Student: The target is a muconolactone isomerase domain-containing protein from a Planctomycetota bacterium.

Its sequence is: MLFLLEVEVEHPPSGSMVKFLERVVQEWDAFQRLQDRGKILAGGKLSGRRGAAAILQVRGPEDADLLVASLPLFPHFTRISLTPLVDAEEARGNARRLLAVARRMQPDAPSESPSSQERG

The starting nanobody is: QVQLVESGGGVVQPGRSLRLSCAASGSTSSIALMGWYRQAPGKQRELVASIAVKGGITNYADSVKGRFTISRDNSKNTMYLQMNSLKPEDTAVYYCYAITRRVGDGGYISATLYWGQGTQVTVSS

Here is the predicted structure of the unmutated complex.
Amino acid sequence: MLFLLEVEVEHPPSGSMVKFLERVVQEWDAFQRLQDRGKILAGGKLSGRRGAAAILQVRGPEDADLLVASLPLFPHFTRISLTPLVDAEEARGNARRLLAVARRMQPDAPSESPSSQERG
Amino acid sequence: QVQLVESGGGVVQPGRSLRLSCAASGSTSSIALMGWYRQAPGKQRELVASIAVKGGITNYADSVKGRFTISRDNSKNTMYLQMNSLKPEDTAVYYCYAITRRVGDGGYISATLYWGQGTQVTVSS
């Protein structure tokens, strides 16, 4: 299943900036490992905000939750959002089916030759 | 609006066992995941174990695999961590956490993170 993961991270505490940045590097190292394993398809840091976004490829919502809870910065997340996605090929196929239904339900549906239809 | 209370911490010798409990109260029906983080002196919090409420899928840190077991009592909203073969390196404050899940308007899934106050585990000879 595909999920859009979005996280926001708290402002680092006034303590050791070095320790916080070490954890941030560990986070991006974990991100790379998840990408290498095909669990993250794409993602990165939010420009101008404290956070990140990624496209997850996981078995289901429970698997997504476990992945997020294992991230090095998890204790510092102030917001976690998981949005399920339909992949683009499936979304395109669904739209073509809906278009075909809509064309048949027009009050004065035009006549079409089979060779003029889009594939799919 | 979930409250988490840990118990079961203490001082033990290396090689011994402890069982931690985390009791959840409040709006517990929305809990999707529970687990444990720990924080040793001078270190940042680290994952110990997690358990999904649906399906009981678990995850463990490498350092505790084979020694620690996370479980949940379906009827009591209570999660447990059985800690066997304890080592001095396991000395830390153990924090229970929970993620609640809500489906918002438009189908967005939002998650809220809750933490307990922690329980001390000390392993020393």

Tutor: However plausible they seem, all the structures and binding effects here are predictions, not measurements.

Student: Numbering sequentially along each chain, what does the binder substitution S50->G in CDR2 do?

Tutor: This candidate is expected to be a stronger binder and becomes the running best. Serine grazes target L66 and A69, whereas glycine grazes only L66. Binder N59 now settles against that helical leucine, so removing the side chain may let its neighbours approach.

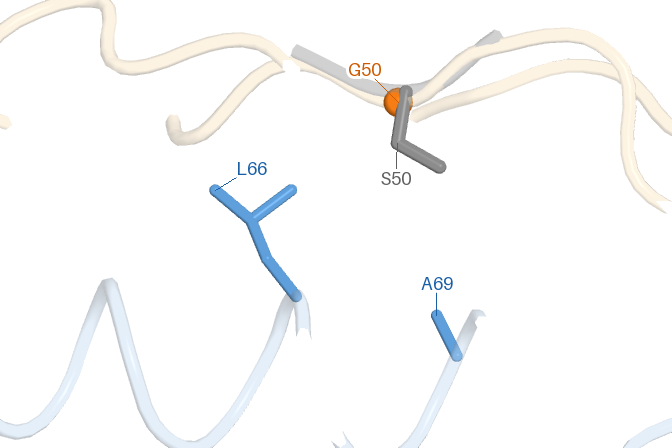
Binder S50->G is shown with the old side chain in gray, the new residue in orange, and target L66 and A69 in blue. Throughout, dashed lines are the polar contacts of just the one model drawn; some don't hold up in repeat predictions, and the text doesn't count them.

Student: What about S110->T in CDR3?

Tutor: Predicted binding is about the same, so serine stays. It lightly touches target I80 and S81, and threonine brushes only I80. The extra methyl group apparently finds little to do.

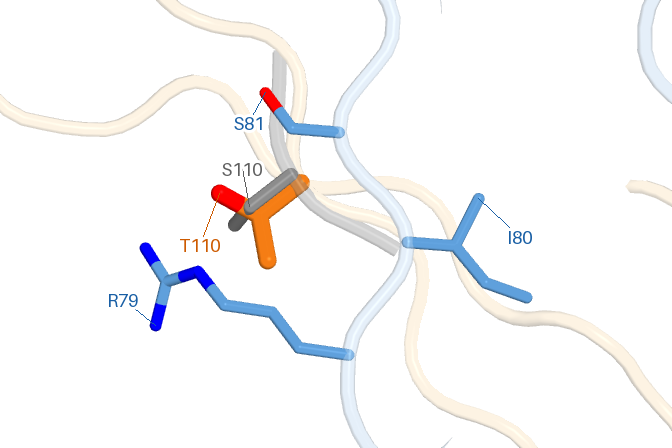
Binder S110->T appears beside target R79, I80 and S81.

Student: And R101->V, also in CDR3?

Tutor: A far weaker binder is expected, and arginine is retained. It forms a salt bridge with target D65, which a short, uncharged valine cannot make. That may explain the drop, but the candidate cannot be placed reliably on the target.

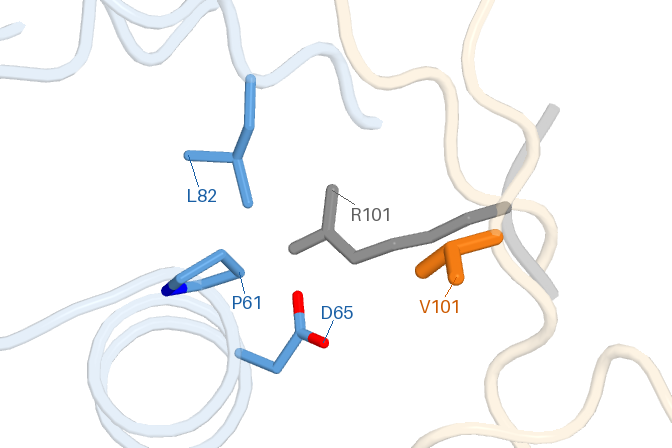
Target P61, D65 and L82 accompany binder R101->V.

Student: How does A111->K in the same loop fare?

Tutor: It is expected to be a stronger binder, and lysine is carried forward. Like alanine, it rests against target strand residue I80 and shares a backbone hydrogen bond with it. It also forms a salt bridge with target D65, so the gain plausibly comes from reaching that acid while preserving the strand pairing.

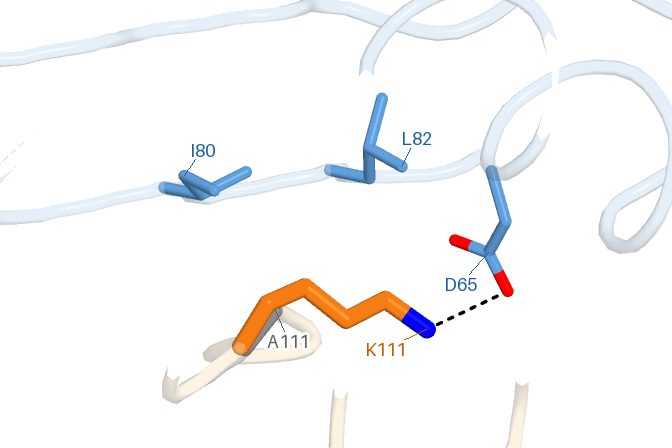
Binder A111->K is drawn with target D65, I80 and L82.

Student: What happens with I57->Y in CDR2?

Tutor: This one is expected to be a much weaker binder and is set aside. Isoleucine lies against target L66, while tyrosine contacts target E62 instead. Trading a hydrophobic partner for an acidic one may be costly in this setting.

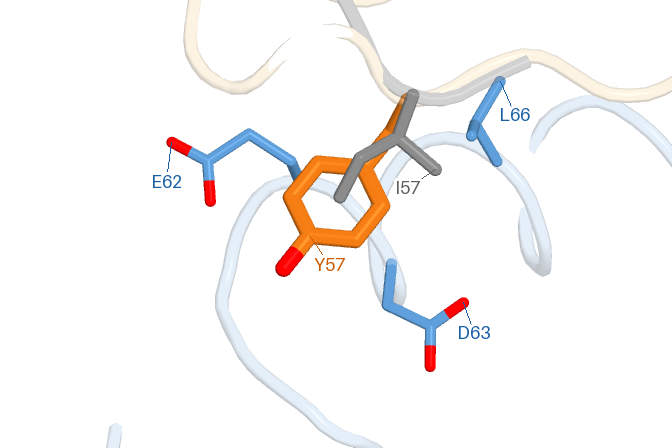
Binder I57->Y appears with target E62, D63 and L66.

Student: And nearby, N59->L?

Tutor: The expectation is a weaker binder, so asparagine remains. Leucine keeps the contact with target L66 and adds target S70, while binder I57 gains target D63. These added contacts do not explain the decline.

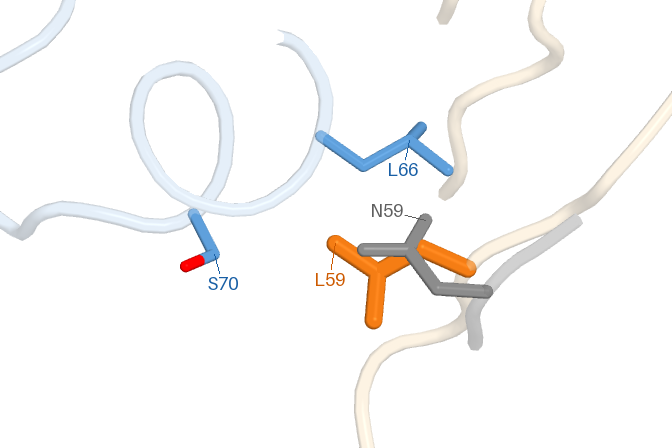
Binder N59->L is shown beside target L66 and S70.

Student: What does A52->G do in CDR2?

Tutor: It is expected to bind about as well, leaving the running best unchanged. Alanine sits against target E62, which glycine only skims. The backbones of binder V53, K54 and G55 gain hydrogen bonds to that glutamate, while K54 loses its packing there. The gains and losses may cancel.

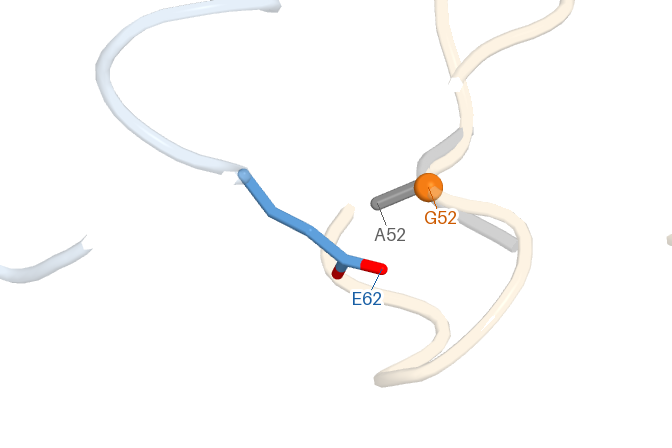
Binder A52->G is drawn with target E62.

Student: What about returning to position 50 with G50->H?

Tutor: That candidate is expected to be a far weaker binder, so glycine stays. Glycine just brushes target L66, and histidine yields no dependable binding arrangement. With glycine also ahead of serine, I infer that there is little room here.

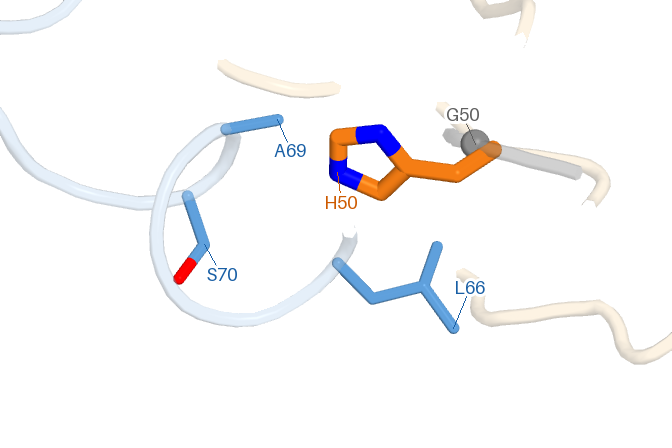
Target L66, A69 and S70 are shown with binder G50->H.

Student: Suppose G55->R in CDR2 comes together with L113->I in CDR3?

Tutor: Together they are expected to give a stronger binder, and both join the running best. Binder G55 has no steady partner, but arginine lies against target E62, hydrogen-bonds to it through its backbone, and forms a salt bridge with target D63, although the like charge of target R59 is close. Binder K54 trades packing for a backbone hydrogen bond to E62, and binder I57 gains contact with D63.

At binder position 113, isoleucine keeps leucine's contact with target F74 and adds target I80. Either the charge pairing or the broader hydrophobic contact could help, and neither substitution can be credited alone.

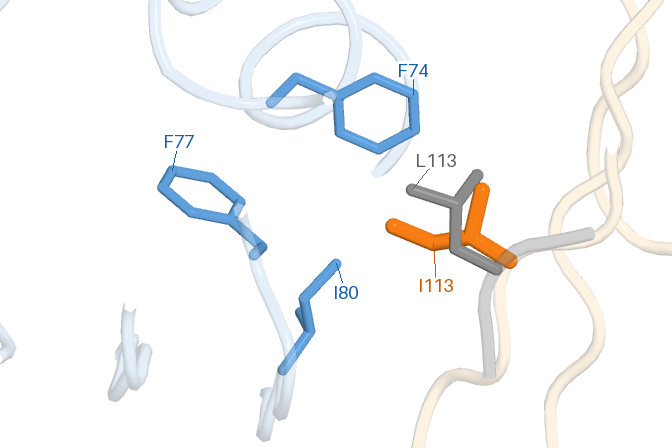
Binder L113->I appears with target F74, F77 and I80.

Student: How about combining A52->G and I57->Y?

Tutor: Binding is expected to be about equal, and the pair is not adopted. Glycine loosens the contact with target E62. Tyrosine gives up target L66, keeps target E62 and D63, and adds target R59. Its backbone and that of binder G56 hydrogen-bond to E62. Binder R55 loses its packing and salt bridge, while binder G42 and Q44 gain contacts with target K19. These exchanges appear to balance.

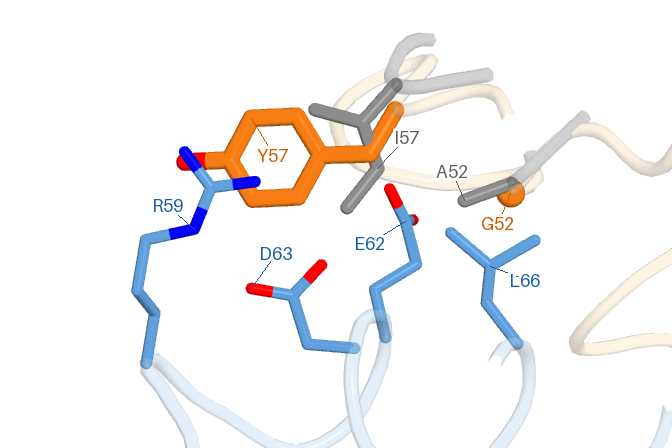
Binder A52->G and I57->Y are shown with target R59, E62, D63 and L66.

Student: And I57->Y alone on this running best?

Tutor: It is expected to be a weaker binder, so isoleucine is kept. Contacts with target E62, D63 and L66 give way to contacts with target R59 and D63. Binder R55 loses its salt bridge, although binder G42 gains a hydrogen bond to target K19. Comparison with the paired candidate suggests that glycine at 52 helps the loop accommodate the ring.

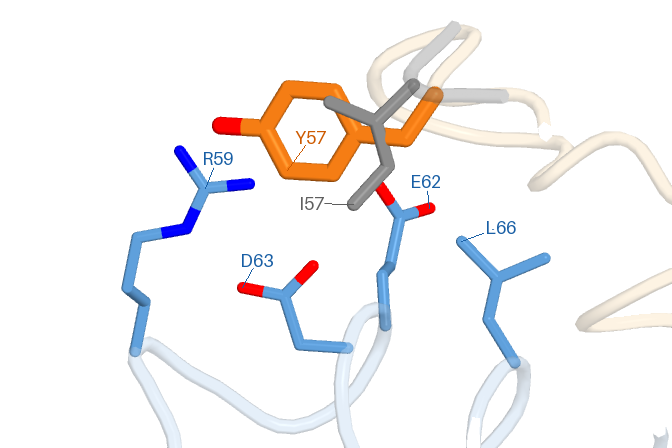
Binder I57->Y is drawn among target R59, E62, D63 and L66.

Student: What does Y97->M do in CDR3?

Tutor: A weaker binder is expected, and tyrosine stays. Its ring meets both A69 and F74 of the target, whereas methionine reaches only F74. A flexible chain probably covers this hydrophobic patch less well.

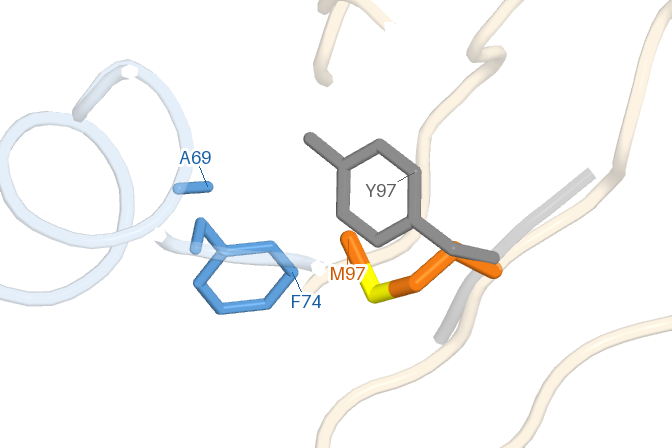
Binder Y97->M appears beside target A69 and F74.

Student: How does A52->I compare with the running best?

Tutor: It is expected to be a much weaker binder and is dropped. Isoleucine adds target L66 to alanine's contact with target E62. However, binder L33 loses L66, and binder K54 and R55 lose their backbone hydrogen bonds to E62. The branched side chain seems to displace its neighbours.

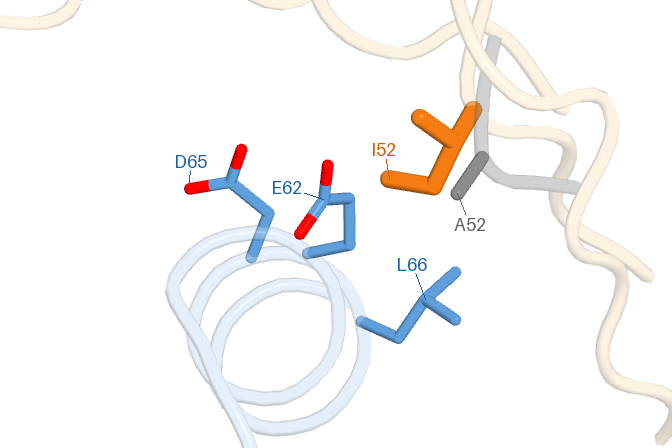
Binder A52->I is shown with target E62, D65 and L66.

Student: And A52->G alone, now that the binder has R55?

Tutor: Expected binding is again essentially unchanged, so alanine remains. Glycine scarcely meets target E62, but the backbones of binder G56 and I57 gain hydrogen bonds to it. Target D63 loses both its contact with I57 and its salt bridge with R55, which suggests that this bridge is dispensable here.

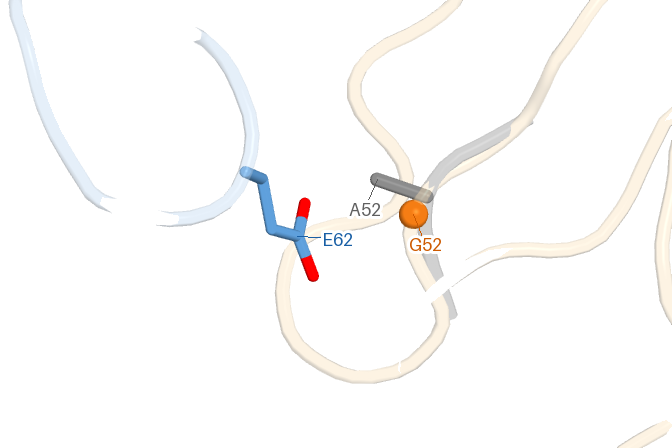
Target E62 is drawn beside binder A52->G.

Student: What about Y97->I?

Tutor: This candidate is expected to be a far weaker binder and is not kept. Where tyrosine spans target A69 and F74, isoleucine only grazes F74. Binder W115 loses F74 too, although binder L33 gains A69. As with methionine, poorer coverage of the patch is a likely cause.

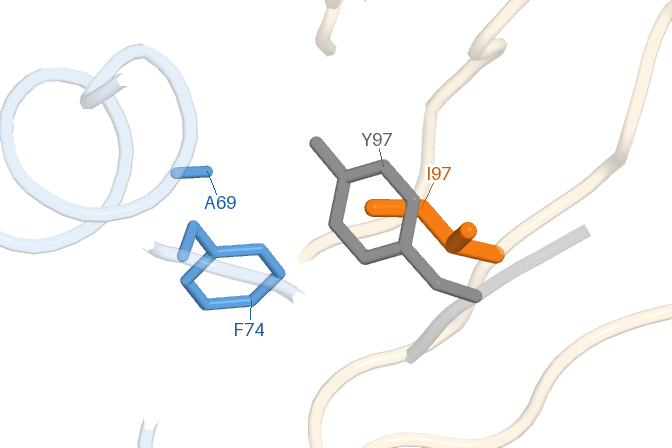
Binder Y97->I is shown with target A69 and F74.

Student: Which design comes out best overall?

Tutor: The one carrying S50->G, G55->R, A111->K and L113->I. It is expected to be a far stronger binder than the starting nanobody, with moderate confidence in its modelled interface.

Its sequence is: QVQLVESGGGVVQPGRSLRLSCAASGSTSSIALMGWYRQAPGKQRELVAGIAVKRGITNYADSVKGRFTISRDNSKNTMYLQMNSLKPEDTAVYYCYAITRRVGDGGYISKTIYWGQGTQVTVSS

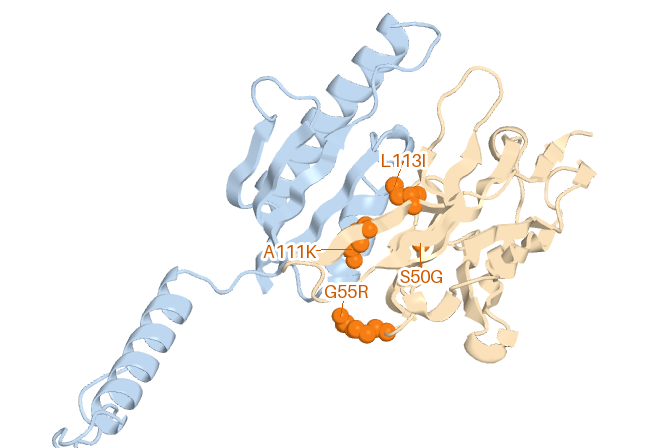
The whole complex shows the target in pale blue and the binder in pale orange, with side chains that differ from the start as orange spheres.

Student: So what does this target want from a binder?

Tutor: The predictions favor hydrophobic cover for target F74, supplied by binder Y37, Y97, I99, I113 and W115, with tyrosine preferred at 97. Binder I109 and K111 pair their backbones with target L82 and I80, while binder Q44 and R45 hydrogen-bond to target R23.

Near target D65, they favor positive charge, with lysine at binder position 111. Binder R101 is also worth keeping, though its salt bridge is not evident in the final model. Binder R55 and I113 are supported only as a pair.

Against target E62 and L66, they favor a binder with glycine at 50, alanine or glycine at 52, isoleucine at 57 and asparagine at 59. They discourage bulk at 50 or 52, leucine at 59, valine at 101, methionine or isoleucine at 97, and tyrosine at 57 unless glycine at 52 accompanies it.